# An antibody meets ribosomal protein L30

A lone histidine sits on a helix in our binding site, among arginines and aliphatic side chains, with strands and loops nearby. It belongs to our target, the bacterial 50S ribosomal protein L30. Every structure and binding effect here is computed rather than measured.

Here is the target: MTDVATKPKGPSRRARKAAGGRAIKVTLVRSLIGSPRDQRETAKGLGLRKLRSHAVLEDTPAVRGMVRKIAHAVEVETVEKP

And here is our starting antibody Fv: VH: EVQLQQSGPELVQPGASVKISCKTSGYRLTSNQIHWVKQSHGKSLEWIGGIIVVLGVASYKQSFKDKATLTVDKSSSTAYMELNSLTSEDSAVYYCATTKHKYWGQGTLVTVSA VL: DILLTQSPAILSVSPGERVSFSCRASQSIGRELHWFQQRINGSPRLLIEYASSLESGIPSRFSGSGSGTDFTLTINSVESEDIADYYCQQGYSYPYTFGSGTKLEIK

HC and LC mark the binder's heavy and light chains, each numbered sequentially. Initially, HC Ile52, Val54, Leu55 and Val57 in CDR-H2 cover a patch around target Arg64 and Val76. LC Tyr94 rests against that histidine, His72, and HC Lys100 forms a salt bridge with target Glu75. At each step, a script mutates the current lead, our best design so far.

## Step 1: HC Asn32→Ser

Once HC Asn32→Ser is introduced, the binder is predicted to be neither tighter nor weaker. In CDR-H1, asparagine grazes target Val76, whereas the smaller serine rests against Glu75. The antibody repositions, gaining light-chain contacts while HC Leu55 loses target Val67, so the changes may cancel. We keep the starting design.

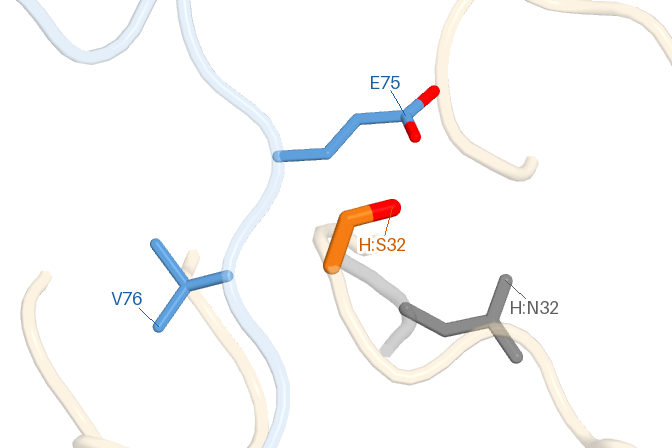
HC Asn32→Ser beside target Glu75 and Val76, with the old side chain gray, the new one orange and target residues blue. Here and below, any dashes link polar atoms that lie close in one sampled model; the description keeps to bonds found in a majority of the models.

## Step 2: HC Asn32→Ser, HC Val57→Ile, LC Tyr96→Phe

For this triple variant, binding probably improves. HC Ser32 only skims the target, and HC Ile57, like valine, lies along target Arg64 and Arg68. In CDR-L3, LC Phe96, lacking tyrosine's hydroxyl, settles against the previously grazed target His72. As the antibody shifts, LC Glu32 replaces LC Tyr92 at target Arg30, forming a salt bridge. We cannot divide the credit, and all three mutations enter the current lead.

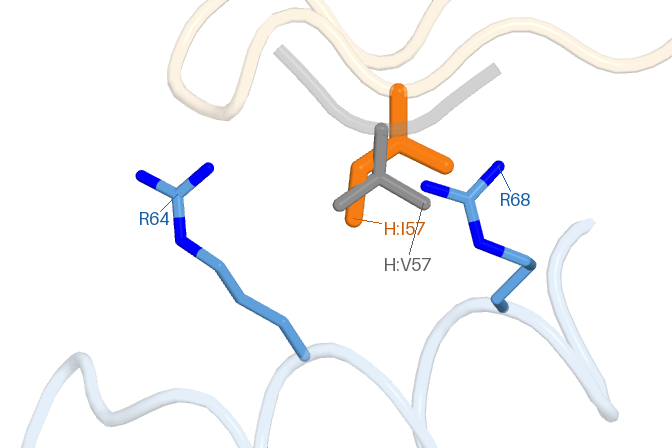
HC Val57→Ile with target Arg64 and Arg68.

## Step 3: HC Ile52→Val, HC Lys100→Asp

At a quick look, this pair seems to hurt predicted binding badly. HC Ile52 spans target Ala71 and Val76; the shorter valine reaches only Val76. In CDR-H3, HC Lys100 by now just brushes target Val29 and Arg30, and aspartate holds no lasting contact. The antibody moves, and either lost packing or reversed charge could be responsible. We discard both.

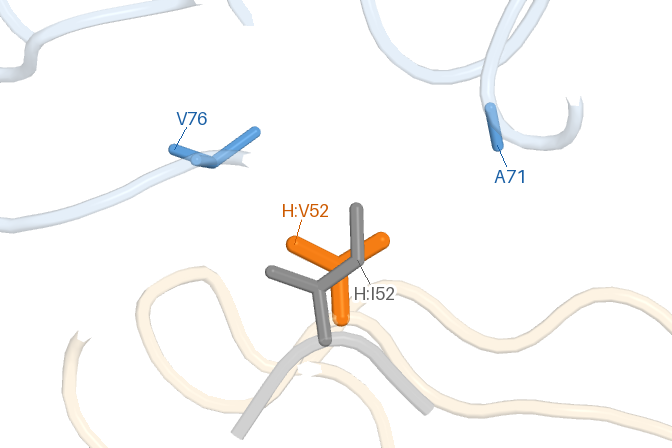
HC Ile52→Val with target Ala71 and Val76, the old binder overlaid on the new pose.

## Step 4: HC Ser32→Glu, HC Leu55→Arg, LC Tyr94→Gly

Computed against the current lead, this trio is strongly negative for binding. No reliable arrangement emerges, so the new contacts are unknown. Plausibly, HC Arg55 brings charge where leucine nestles among target Ile24, Arg64 and Val76, HC Glu32 repels target Glu75, and LC Gly94 uncovers target Ala71 and His72. We keep none.

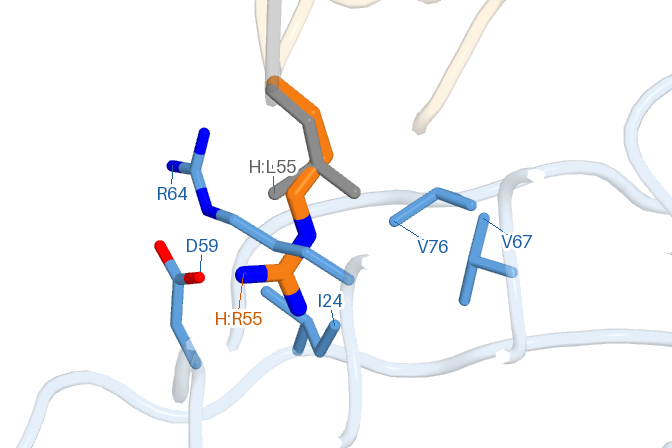
HC Leu55→Arg overlaid on the earlier pose, near target Ile24, Arg64 and Val76.

## Step 5: HC Lys100→Tyr

Once HC Lys100→Tyr is introduced, the modelled interaction weakens. The ring presses against target Val29 and Arg30, which lysine only brushes, and the antibody shifts. Added contact does not explain a loss; perhaps the bulk or the missing positive charge unsettles the fit. Lysine stays.

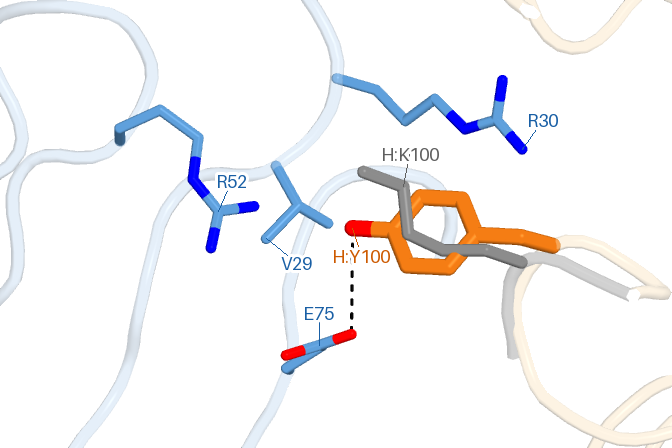
HC Lys100→Tyr near target Val29, Arg30 and Glu75.

## Step 6: HC Leu55→Met, LC Gly30→Asn

According to the prediction, this variant binds better than the current lead. Flexible, unbranched HC Met55 preserves leucine's contacts, including the backbone hydrogen bond to target Arg64, and adds Val67, which HC Ile57 now reaches too. In CDR-L1, where glycine offers no contact, LC Asn30 hydrogen-bonds to the backbone of target Ile33. Either could help, and both join the current lead.

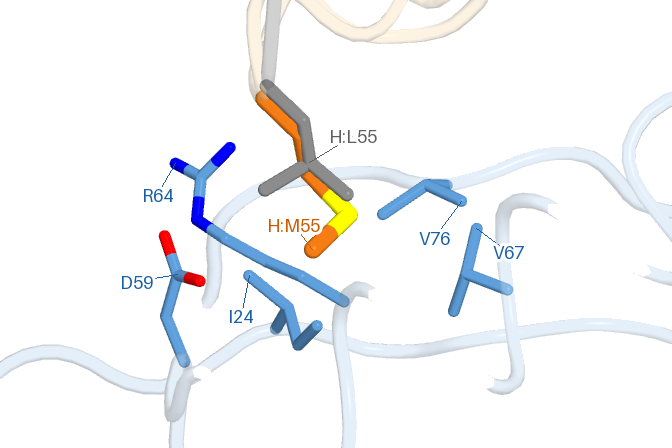
HC Leu55→Met among target Ile24, Arg64, Val67 and Val76.

## Step 7: HC Thr30→Ala, LC Tyr92→Phe, LC Tyr94→Trp

With these three introduced, the binder is expected to be about as tight as before. HC Ala30 gives up faint contacts with target Val76 through Thr78. LC Phe92 loses tyrosine's hydrogen bonds to the backbone of target Gly34 and Ser35 but leans on Gly34, while LC Trp94 still covers target Ala71 and His72. HC Ser32 gains contacts as CDR-H2 sheds some, possibly balancing out. The current lead stands.

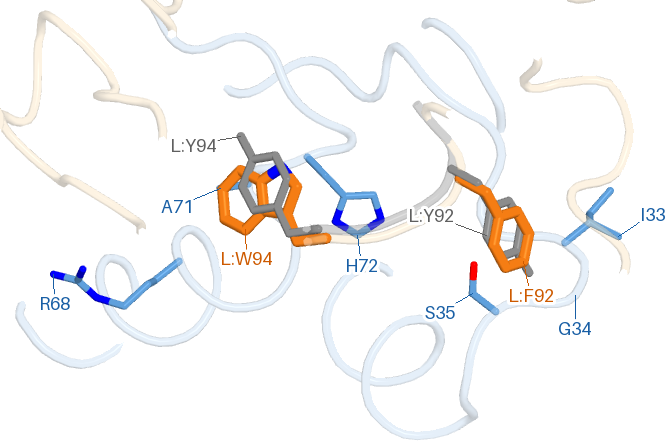
LC Tyr92→Phe and Tyr94→Trp near target Gly34, Ser35, Ala71 and His72.

## Step 8: LC Ser53→Thr

For the LC Ser53→Thr variant, binding probably persists unchanged. Neither residue at this CDR-L2 position engages the target, so the extra methyl presumably has nothing to act on. We retain serine.

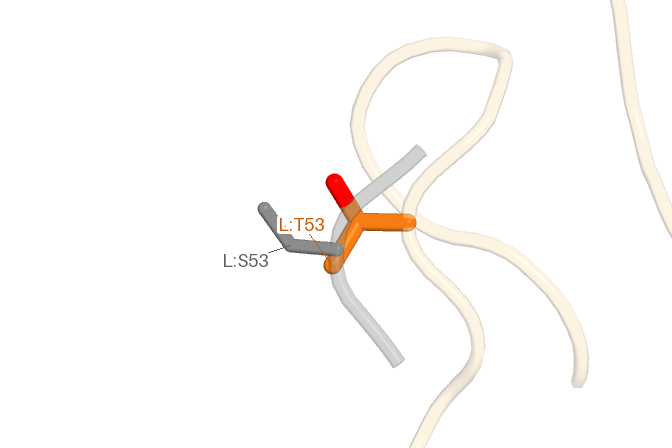
LC Ser53→Thr, with no target residue close enough to draw.

## Step 9: HC Ser31→Tyr, HC Ile57→Asp, HC Ala58→Asp

On a quick pass, this set looks very damaging to predicted binding. HC Tyr31 loses serine's contact with target Glu77. HC Asp57 forms a salt bridge with target Arg64 but abandons isoleucine's packing against Arg64, Val67 and Arg68. HC Asp58 loses the backbone hydrogen bond to target Arg68, and in the altered pose HC Met55 leaves target Ile24. Charge pairing apparently cannot offset these losses. We drop all three.

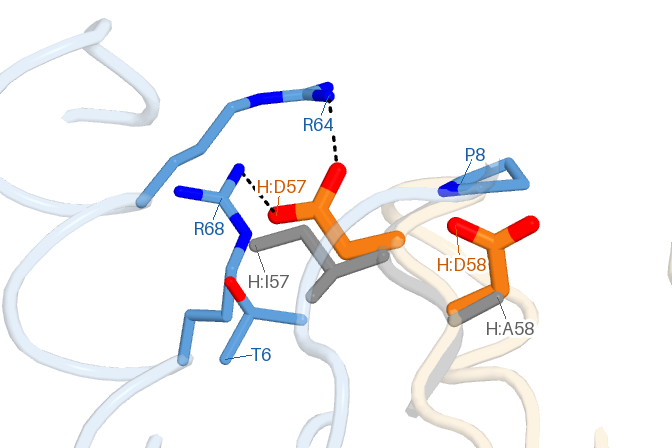
HC Ile57→Asp and Ala58→Asp with target Arg64 and Arg68, the old binder overlaid on the new pose.

## Step 10: HC Ser31→Pro

Computed against the current lead, HC Ser31→Pro is positive for binding. Proline gives up serine's contact with target Glu77 and makes none itself. Next door, however, HC Ser32 now meets target Glu75 and hydrogen-bonds to the backbone of Val76. Proline restricts backbone motion, so it may hold CDR-H1 in a useful shape. This becomes the current lead.

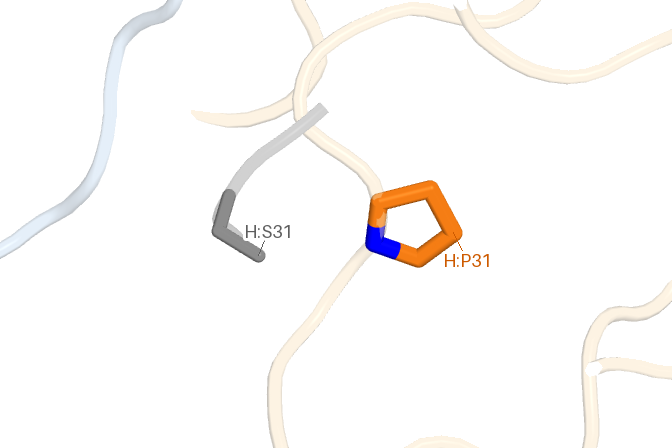
HC Ser31→Pro, the old binder overlaid on the new pose, with no target residue close enough to draw.

## Step 11: HC Ser32→Tyr

Once HC Ser32→Tyr is introduced, the modelled interaction persists essentially unaltered. The ring spreads across target Glu75, Val76 and Glu77 but forfeits serine's hydrogen bond. The antibody also moves, breaking hydrogen bonds to target Val74, Ile33 and Arg30. Broader packing seems merely to repay those losses, and serine stays.

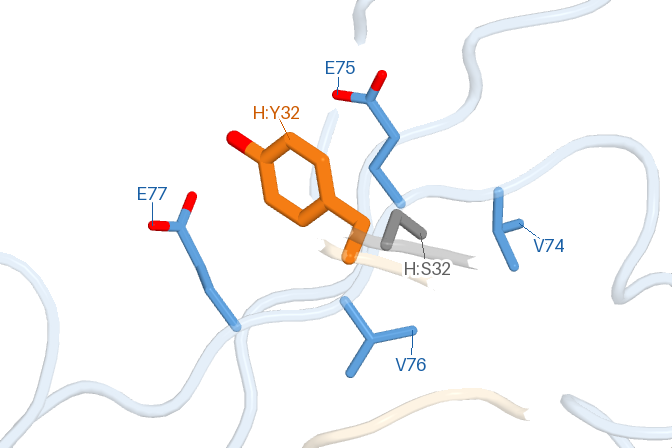
HC Ser32→Tyr along target Val74, Glu75, Val76 and Glu77.

## Step 12: HC Met55→Leu, HC Lys100→Gln, LC Asn30→Gly

According to the prediction, this variant binds worse than the current lead. HC Leu55 misses target Val67, and LC Gly30 cannot supply asparagine's hydrogen bond to target Ile33. Uncharged HC Gln100, like lysine, only skims the surface near target Arg30. Any of them could contribute, and none is retained.

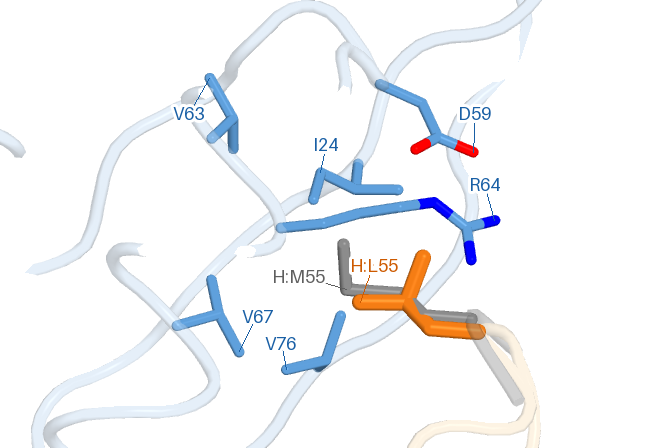
HC Met55→Leu near target Ile24, Arg64, Val67 and Val76.

## Step 13: HC Met55→Leu, HC Ile57→Val

With this pair introduced, we get a weaker predicted binder. Here HC Leu55 keeps target Val67 and even adds Asp59, while the shorter HC Val57 loses Val67. Reaching that valine from position 55 alone is apparently not enough. The current lead stands.

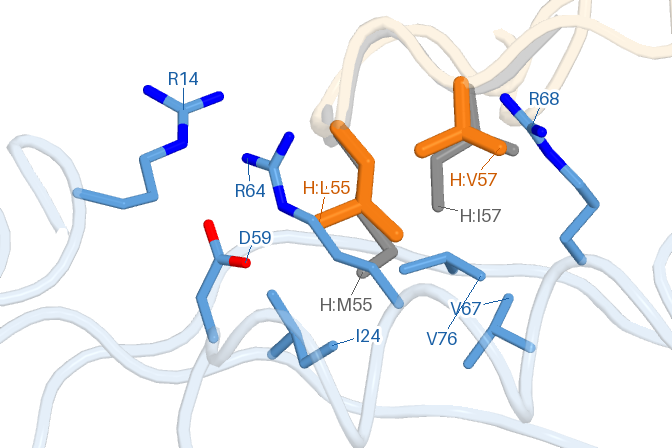
HC Met55→Leu and Ile57→Val around target Arg64, Val67 and Arg68.

## Step 14: HC Met55→Leu

For HC Met55→Leu alone, binding probably deteriorates. Leucine loses target Val67, and LC Gly91 loses its backbone hydrogen bond to target Arg30. This isolates a preference for methionine. Since leucine does reach Val67 in step 13, methionine's advantage may lie in how its flexible chain fits the whole patch. We keep it.

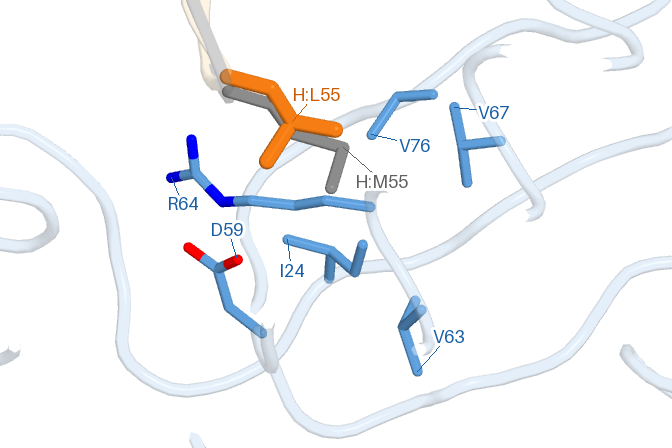
HC Met55→Leu with target Ile24, Arg64, Val67 and Val76.

## Step 15: HC Ser32→Ile, HC Met55→Ile, HC Ile57→Trp

At first glance, these three seem to hurt predicted binding severely. The complex has no trustworthy placement, so we can only infer causes. HC Ile32 lacks serine's hydroxyl, branched HC Ile55 may fit poorly between target Ile24 and Val67, and HC Trp57 may crowd target Arg64 and Arg68. All are discarded.

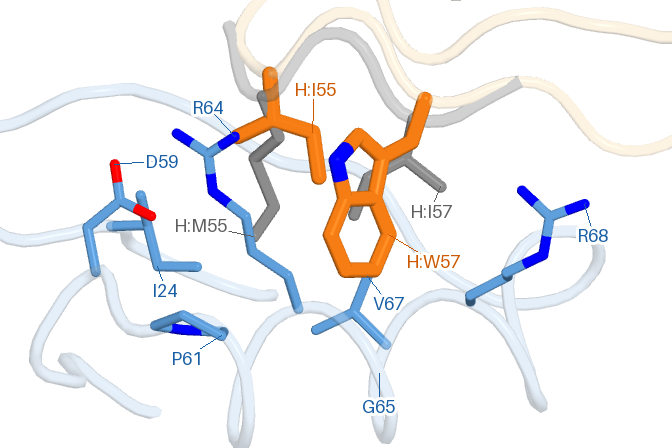
HC Met55→Ile and Ile57→Trp near target Ile24, Arg64, Val67 and Arg68.

## Step 16: HC Ser32→Asn, HC Lys100→Pro

Computed against the current lead, this pair is negative for binding. HC Asn32 reproduces serine's contacts with target Glu75 and Val76, while HC Pro100 loses lysine's faint touch on target Arg30 and Glu75. These contacts explain little, though proline could distort CDR-H3. We keep neither.

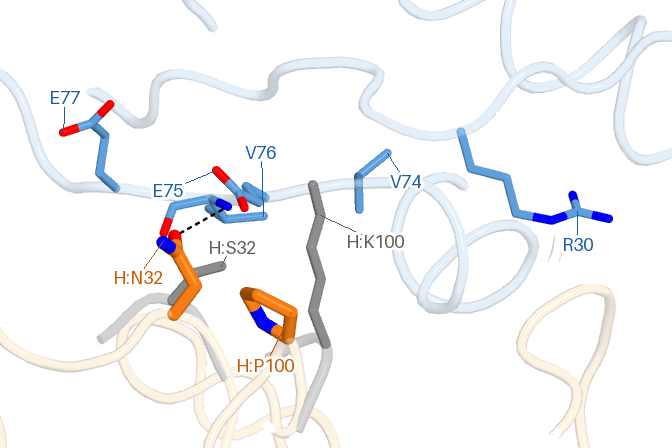
HC Ser32→Asn and Lys100→Pro near target Arg30, Glu75 and Val76.

## What this target wants

Our best design comes from step 10, with a confidently modelled interface and far better predicted binding than the start. It carries HC Ser31→Pro, Asn32→Ser, Leu55→Met and Val57→Ile, plus LC Gly30→Asn and Tyr96→Phe.

Its sequence is: VH: EVQLQQSGPELVQPGASVKISCKTSGYRLTPSQIHWVKQSHGKSLEWIGGIIVVMGIASYKQSFKDKATLTVDKSSSTAYMELNSLTSEDSAVYYCATTKHKYWGQGTLVTVSA VL: DILLTQSPAILSVSPGERVSFSCRASQSINRELHWFQQRINGSPRLLIEYASSLESGIPSRFSGSGSGTDFTLTINSVESEDIADYYCQQGYSYPFTFGSGTKLEIK

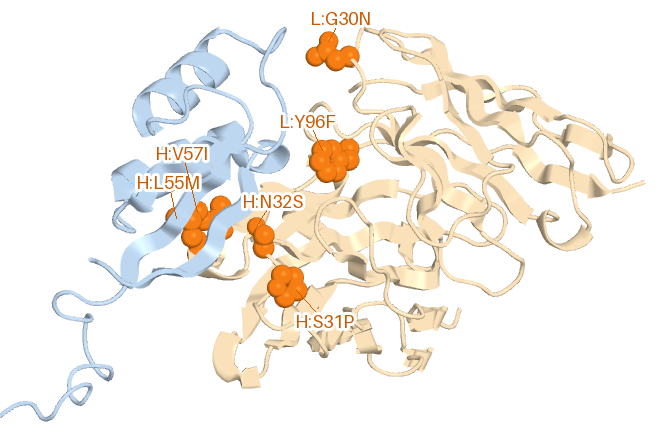
The final complex, with the target pale blue, the binder pale orange and side chains that differ from the start as orange spheres.

The predictions favor moderately sized hydrophobic side chains over target Ile24, Val67, Ala71, Val76 and the neighboring Arg64 and Arg68. That means methionine at HC 55, supported by isoleucines at HC 52 and 57. They favor proline at HC 31, with HC Ser32 and Gln33 hydrogen-bonding to the target backbone, although tyrosine does about as well at HC 32.

On the light chain, the favored design sets aromatics at LC 94 and 96 against target His72. LC Glu32 and His34 hold target Arg30, while LC Asn30 and Tyr92 hydrogen-bond to the backbone of that loop. These roles rest on modelled contacts rather than isolated mutations.

The predictions argue against putting charge or large rings into the CDR-H2 patch, or trimming its isoleucines, though those mutations come only in combinations. They also favor keeping HC Lys100: it makes little contact, yet every variant replacing it fares worse.